# A nanobody against a Trichoderma stress-response A/B barrel domain-containing protein

Target sequence: MTQRVHRVTMFKLPKKEDQEKLLALYETVRDTSTKDGKPYILSMAVGACEPDQRSQGYDFAAKFEFASLEDMRYYDDECPAHQALKAAARSLDVGGLMTIYFKELLTGGI

Starting nanobody, numbered sequentially like the target: QVQLVESGGGLVQPGGSLRLSCAASGFTSNRYIANWYRQVPGQGLEWVTSIFDDGTSFYADSVKGRFTVSRDNPKSTVSLQMNSLKPEDTGVYYCMAVPLGSSRRPHWGQGTQVTVSS

A model of the two together, with the target as the first chain:
Amino acid sequence: MTQRVHRVTMFKLPKKEDQEKLLALYETVRDTSTKDGKPYILSMAVGACEPDQRSQGYDFAAKFEFASLEDMRYYDDECPAHQALKAAARSLDVGGLMTIYFKELLTGGI
Amino acid sequence: QVQLVESGGGLVQPGGSLRLSCAASGFTSNRYIANWYRQVPGQGLEWVTSIFDDGTSFYADSVKGRFTVSRDNPKSTVSLQMNSLKPEDTGVYYCMAVPLGSSRRPHWGQGTQVTVSS
């Protein structure tokens, strides 16, 4: 069994309009991202954060799962849908950005 | 029913220009992101440019300075002016649009062939 790679990206987007634009770009990623002609993103969830002071101003987040580090790096470096999203993010008023990713060490839930 | 129809492709010599057009119909408003992608022979699909509903646009590095995307919201059209064309710009160019606000699927046109060859 290969460990999935989880990727979390958090944004500070003070303008609500920018959150809406970024969501539309993530919909494009969901619907058009392929590797060798096949879908390769195992799971994604994207949303506006609920208010909480512990969030330190982050207000938008995207969660992805990949089968491998290779697939995650393809998303970073080669995926055309992600290239468009990154270029668009440079035109948005992004006050902060954090990306982390990790291989599963423990999984659970129902 | 959303439809996107590209036109303006053709054969051109290196250094030449072409203007692609994408006619969008079936959207309830101008609130969508419009995109151009291309399928280059021997390579995968490549993002070229995008334009938001407010006219804000952005470009892949390979075309920046040579290509200009624009939109005419009253006519529901998106255009791609391609100048200083190179053989590596050869490919099938696709218009794609993503609605803003509501969860909507991307919509793709059929593609138009651009060939840059002497």
């Amino acid at each position: 069994m290969t460990q999935r790679v989880h990727r979390v990206t958090m944004f500070k987007l003070p303008k609500k309009e920018d959150q809406e634009k970024l969501l539309a770009l993530y919909e494009t990623v969901r619907d058009t991202s392929t590797k060798d002609g096949k879908p390769y993103i195992l799971s994604m969830a994207v949303g506006a954060c609920e208010p909480d002071q512990r969030s330190q101003g982050y207000d938008f987040a995207a969660k992805f799962e990949f089968a491998s580090l290779e697939d995650m790096r393809y998303y970073d470096d080669e995926c055309p849908a992600h290239q468009a999203l990154k270029a668009a993010a440079r035109s948005l008023d992004v006050g902060g950005l954090m990306t982390i990713y990790f291989k599963e060490l423990l999984t659970g839930g129902i | 029913q959303v439809q996107l129809v590209e036109s303006g492709g053709g054969l051109v010599q290196p250094g030449g220009s072409l203007r692609l057009s994408c006619a969008a119909s079936g959207f309830t408003s101008n609130r969508y992101i419009a995109n151009w992608y291309r399928q280059v022979p021997g390579q995968g699909l490549e993002w070229v440019t995008s334009i938001f509903d407010d006219g804000t646009s952005f470009y892949a590095d390979s075309v920046k300075g040579r290509f200009t995307v624009s939109r005419d919201n009253p006519k529901s059209t998106v255009s791609l002016q391609m100048n200083s064309l190179k053989p590596e710009d050869t490919g099938v160019y696709y218009c794609m649009a993503v609605p803003l606000g509501s969860s909507r699927r991307p919509h793709w046109g059929q593609g138009t062939q651009v060939t840059v060859s002497s």

All structures here are computed, and calculation rather than measurement decides whether a mutation helps, harms or preserves binding.

## CDR side chains along the target's helices

The first candidate, I33S+S102D, ranks level with the starting design. The binder's Ile33 in CDR1 only grazes the target's Ala24 and Leu25, and its Ser102 in CDR3 only grazes Glu27. Neither replacement keeps a steady contact. The nanobody shifts, and its framework Trp47 trades the target's Pro80 and Ala87 for Thr28, so gains may offset losses. The start remains the running best.

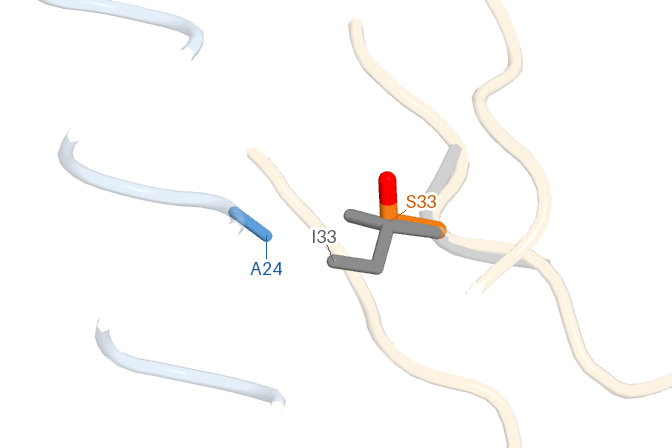
I33S near the target's Ala24, with the old binder laid onto the new pose, the old side chain gray, the new one orange and target residues blue. Here and below, any dashes link polar atoms that lie close in one sampled model; the description keeps to bonds found in a majority of the models.

F58M+L100I ranks far lower, with no reliably placed complex. In the running best, Phe58 of CDR2 rests on the target's Ala87 and Ala88, while Leu100 of CDR3 brushes Ala24. Flexible methionine may cover these small side chains less well than a flat ring, but either mutation could be responsible.

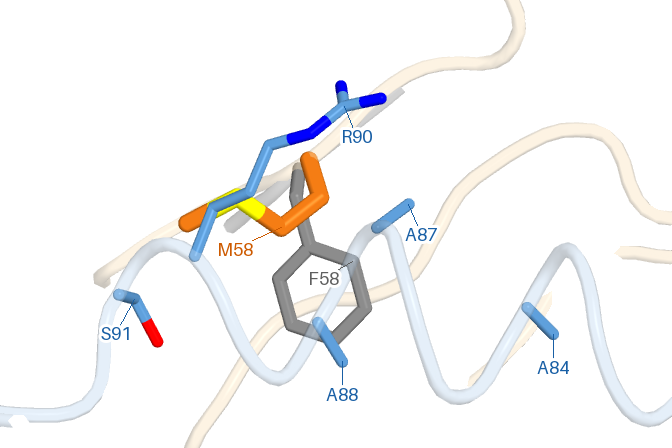
F58M beside the target's Ala84, Ala87, Ala88, Arg90 and Ser91.

R31K, in CDR1, is predicted to destabilize the complex severely. The binder's Arg31 has no steady target contact at this stage, and lysine keeps its charge, yet the candidate finds no dependable binding position. The contacts do not explain this.

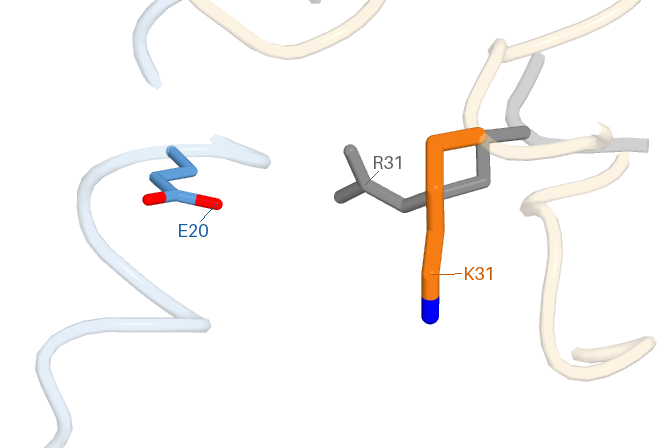
R31K with the target's Glu20.

T56R+P106Y ranks higher and becomes the running best. In CDR2, Thr56 makes no lasting contact, whereas the longer Arg56 forms a salt bridge with the target's Asp18, despite nearby positive charges on Lys15 and Lys21. In CDR3, Pro106 lies against the target's Asp31 and Thr32. Tyr106 extends that contact to Glu27 and Thr28, hydrogen bonding to their backbone and to Asp31.

Elsewhere, the binder's Ile33 and Asp53 engage the target's Lys21, and its Phe52 reaches Leu92. Both mutations add plausible interactions, and this candidate cannot divide the credit.

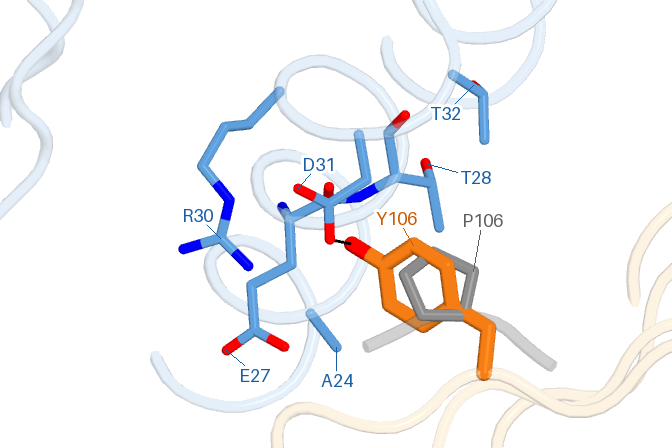
P106Y among the target's Ala24, Glu27, Thr28, Arg30, Asp31 and Thr32.

## CDR2 and CDR3 contacts

With F58Y+Y106A, the ranking falls steeply and the docking becomes uncertain. Alanine removes the ring and hydroxyl through which the binder's Tyr106 meets the target from Glu27 to Thr32. Tyrosine at 58 adds a polar group to a ring that faces the target's nonpolar Ala87 and Ala88. Either could be costly.

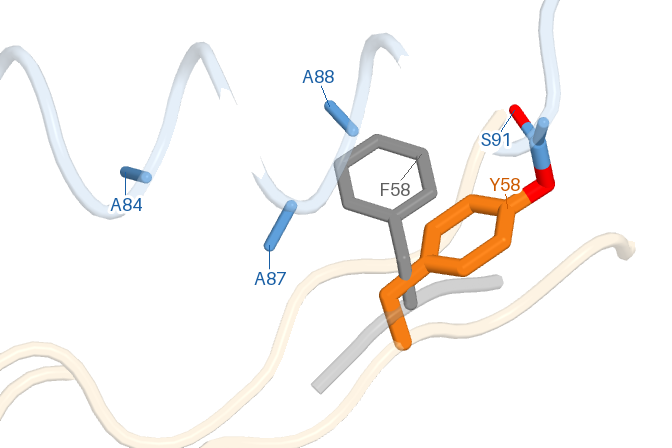
F58Y with the target's Ala84, Ala87, Ala88 and Ser91.

S50R+L100N also ranks far below the running best and yields no trustworthy arrangement. Ser50 of CDR2 sits just within reach of the target's Ala84, where a long, charged arginine may not fit. The binder's Leu100 now lies along the target's Glu20 and Lys21, probably using their hydrocarbon stems, which polar asparagine would cover poorly.

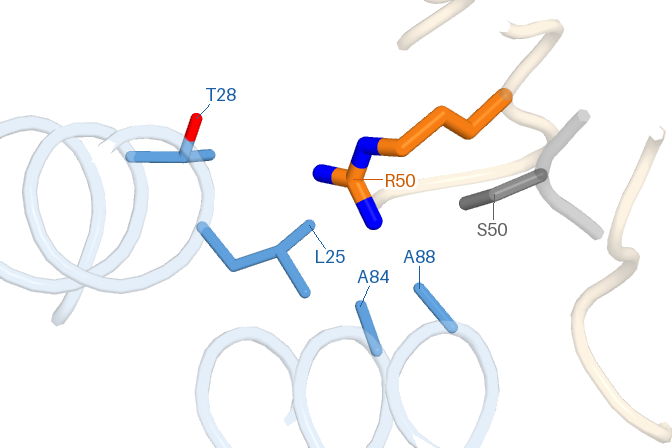
S50R near the target's Leu25, Thr28, Ala84 and Ala88.

Y106W leaves the ranking essentially unchanged. The binder's Trp106 still touches and hydrogen bonds to the target's Asp31, but gives up tyrosine's contacts with Glu27, Thr28 and Thr32. This suggests that an aromatic hydrogen-bond donor beside Asp31 matters more than the wider footprint. The running best keeps Tyr106.

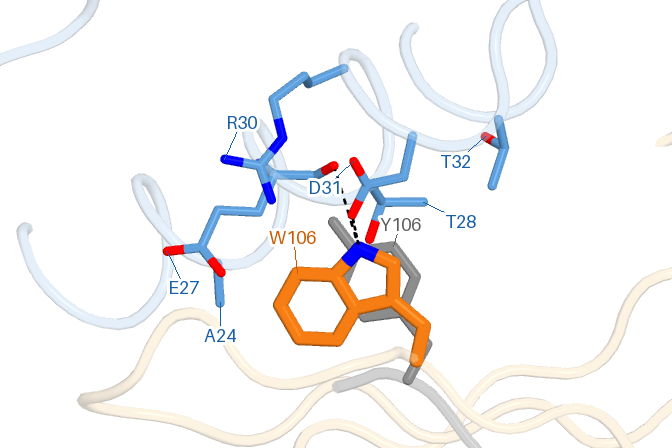
Y106W with the target's Glu27, Thr28, Asp31 and Thr32.

A large destabilization is predicted for F58W, which leaves the nanobody without a convincing placement. As the only mutation, it shows that aromatic character is not enough at binder position 58. The larger indole may fail to fit where phenylalanine lies over the target's Ala87 and Ala88.

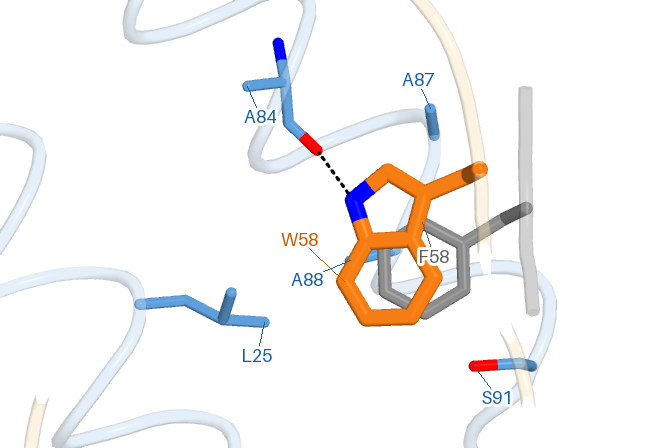
F58W beside the target's Leu25, Ala84, Ala87, Ala88 and Ser91.

S103N+Y106H, both in CDR3, is predicted to stabilize the complex and takes over as the running best. Ser103 skims the target's Glu27, and Asn103 has no steady partner here. His106 stays against the target's Glu27, Thr28 and Asp31 and hydrogen bonds to Thr28, while the binder's Phe52 gains contact with Leu25. A compact polar ring may suit this polar stretch of helix, though asparagine could also contribute by shaping the loop.

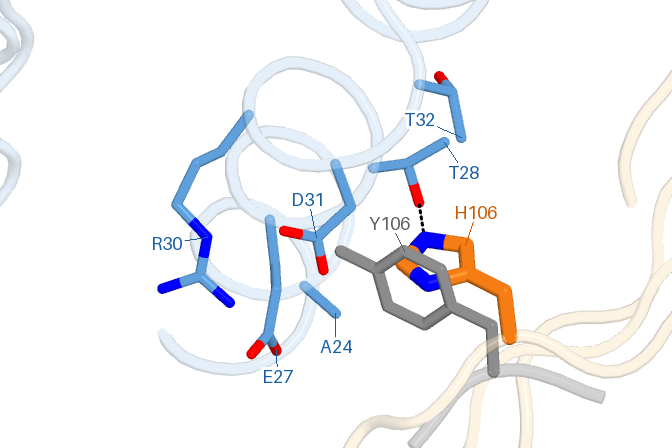
Y106H among the target's Glu27, Thr28, Asp31 and Thr32.

## Around the target's Lys21 and Leu25

I33R+D53S ranks much lower, and no credible complex emerges. In the running best, the binder's Ile33 leans on the target's Lys21 and Leu25, and Asp53 of CDR2 forms a salt bridge with that lysine. The mutations remove the negative partner and put a positive charge nearby, so repulsion is a plausible cause, although their effects are not separated.

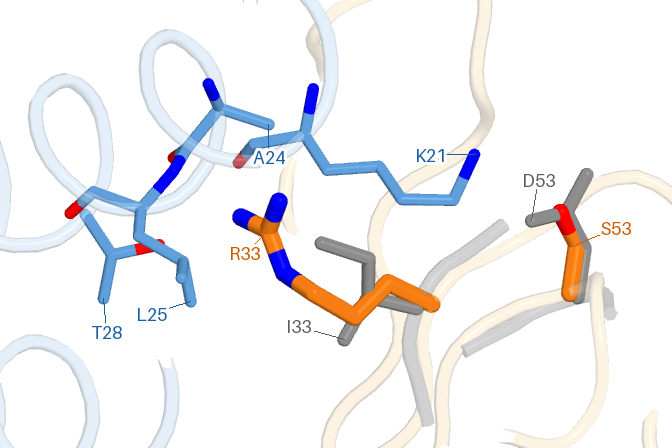
I33R+D53S laid onto the earlier design's pose, with the target's Lys21, Ala24, Leu25 and Thr28.

For D54G, the prediction is a strongly destabilized complex with no well-defined geometry. The binder's Asp54 forms a salt bridge with the target's Lys21 in the starting design, but only just reaches it in the running best. So light a contact hardly explains the drop. Glycine may loosen CDR2, or the lost negative charge may matter at a distance.

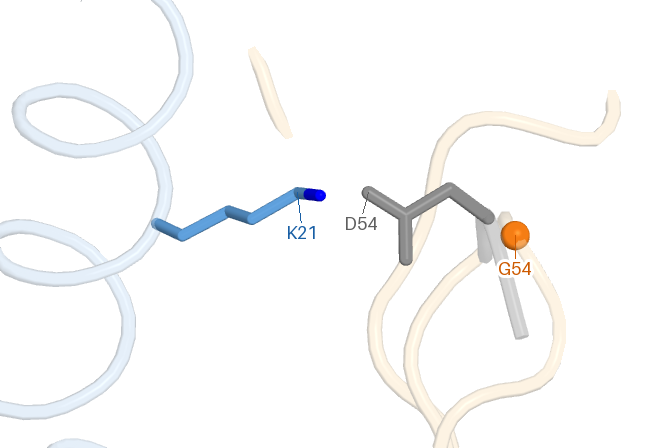
D54G next to the target's Lys21.

R56S drops far down the ranking. Serine loses the salt bridge from the binder's Arg56 to the target's Asp18 and makes only glancing contact with Lys21. The nanobody shifts: its Asp54 pairs with Lys21, but Ile33 leaves the target's Leu25, and Trp47 leaves Pro80 and Gln83. This single mutation supports a role for Arg56, whose salt bridge seems to outweigh its proximity to Lys21.

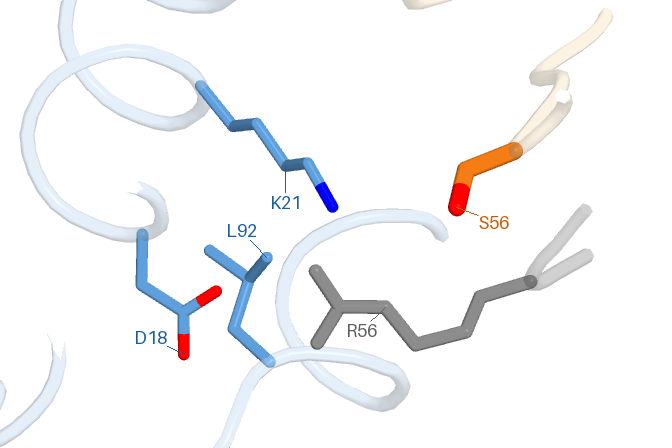
R56S with the target's Asp18, Lys21 and Leu92.

S50M is predicted to destabilize the complex greatly. Where the binder's Ser50 is marginally in touch with the target's Ala84, methionine reaches Leu25. However, the binder's Ile33 loses that same leucine, and its Trp47 loses Pro80 and Gln83. The added bulk appears to displace existing contacts, which would also fit the earlier result with arginine here.

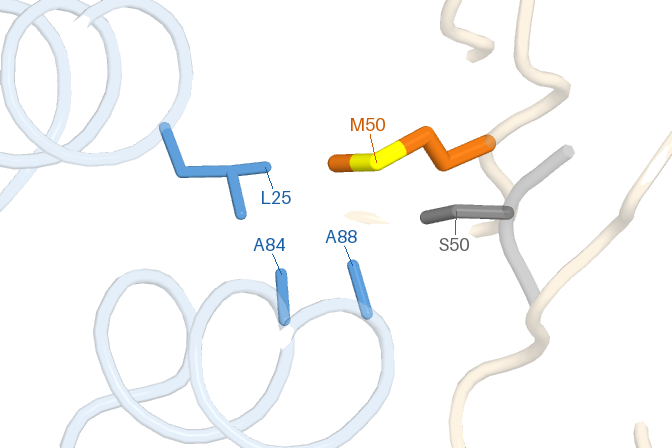
S50M near the target's Leu25, Ala84 and Ala88.

## Aromatic positions and the CDR3 loop

F52L+H106N ranks well below the running best, by a wide margin, and has no reliable docked structure. Phe52 of CDR2 spans the target's Lys21, Leu25 and Leu92, a patch that leucine may be too small to cover. At binder position 106, asparagine can still hydrogen bond but lacks the ring that lies along the target's Glu27, Thr28 and Asp31. Neither loss is tested alone.

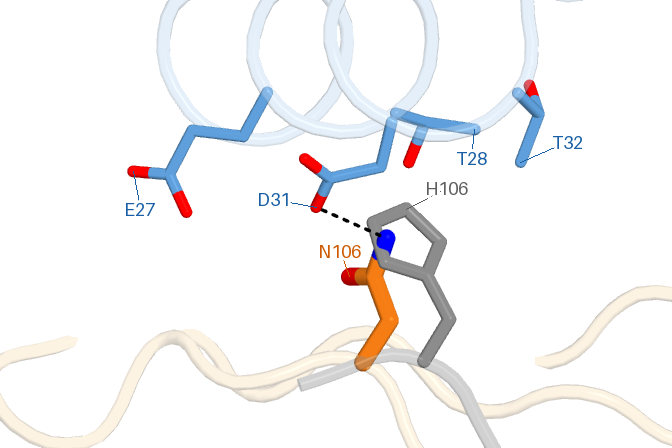
H106N with the target's Glu27, Thr28, Asp31 and Thr32.

The candidate D53Y+H106W ranks far lower, again without a settled placement. Tyrosine removes the salt bridge from the binder's Asp53 to the target's Lys21, and tryptophan enlarges the ring beside Thr28 and Asp31. Because Trp106 is tolerated in an earlier background, suspicion falls more on position 53, though tryptophan may also be a step down from histidine.

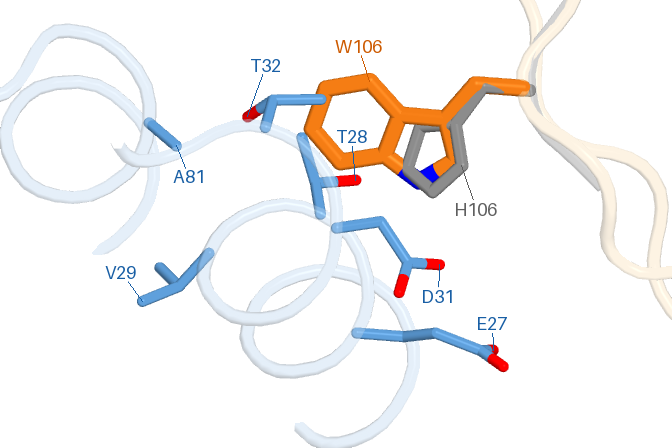
H106W, with the variant laid onto the earlier design's pose, near the target's Glu27, Thr28, Val29, Asp31, Thr32 and Ala81.

F58V brings a large predicted destabilization. Valine still meets the target's Ala87 and Ala88, and the binder's Phe52 and Asp54 gain contacts with Ala88 and Lys21 respectively, but its Trp47 loses Pro80. Touching the same residues is evidently not enough. Together with F58W, this suggests that the site favors phenylalanine's particular size and shape.

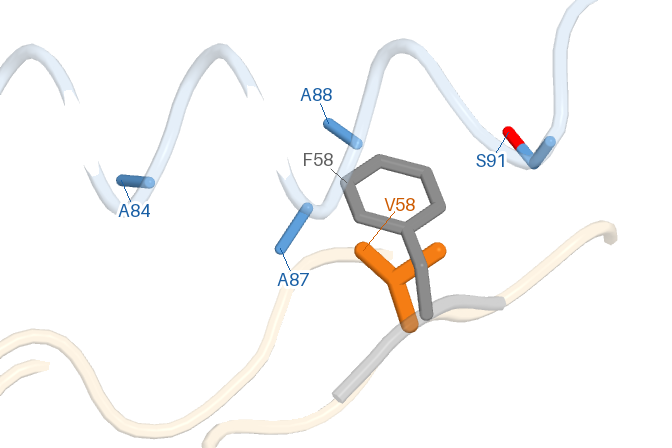
F58V beside the target's Ala84, Ala87, Ala88 and Ser91.

R104G, in CDR3, ranks higher and becomes the running best. The binder's Arg104 lies across the target's Leu23, Ala24 and Glu27 and forms a salt bridge with the glutamate. Glycine gives all this up and hydrogen bonds to Glu27 through its backbone instead. Removing the side chain may let the loop settle closer to the helix, which could be worth more than an exposed salt bridge.

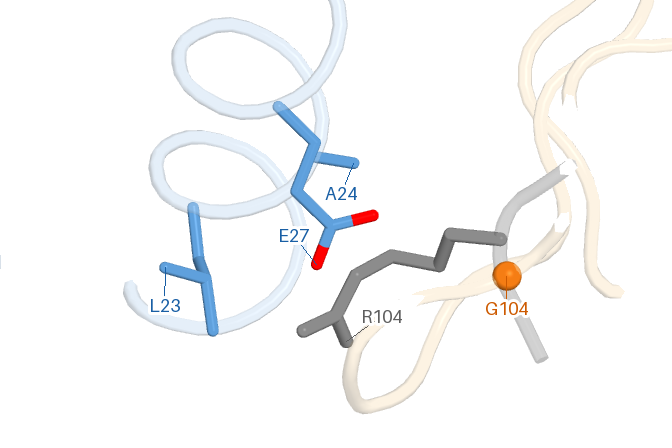
R104G with the target's Leu23, Ala24 and Glu27.

## The resulting complex

The best design overall carries T56R+S103N+R104G+P106H. It ranks far higher than the start, and its interface is predicted with confidence.

Final sequence: QVQLVESGGGLVQPGGSLRLSCAASGFTSNRYIANWYRQVPGQGLEWVTSIFDDGRSFYADSVKGRFTVSRDNPKSTVSLQMNSLKPEDTGVYYCMAVPLGSNGRHHWGQGTQVTVSS

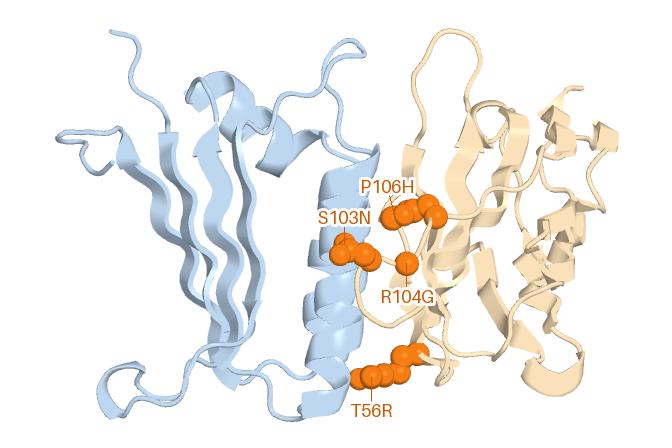
The whole final complex, with the target pale blue, the binder pale orange and side chains that differ from the start as orange spheres.

## What this target wants from a binder

The predictions favor aromatic cover for the target's nonpolar helical surface. The binder's Phe58 lies over Ala87 and Ala88, its Trp47 over Pro80, Gln83, Ala84 and Ala87, and its Phe52 over Lys21, Leu25 and Leu92, with the binder's Ile33 also on Leu25. Of these, only Phe58 is tested by single mutations.

Complementary charges border that surface. In the final model, the binder's Arg56 pairs with the target's Asp18, its Asp53 with Lys21, and its Arg31 with Glu20, which may explain the sensitivity to R31K.

In CDR3, the predictions favor a hydrogen-bonding ring at 106, with histidine meeting the target's Thr28 and Asp31 in the best design, and glycine at 104. The binder's Gly101 and Gly104 bond through their backbones to the target's Glu20 and Glu27 respectively, its Asn103 bonds to Glu27 and Arg30, and its Leu100 lies along Glu20 and Lys21.

The predictions disfavor bulk at binder position 50, a larger or smaller replacement for Phe58, and the loss of Arg31, Arg56 or the CDR2 aspartates near the target's Lys21.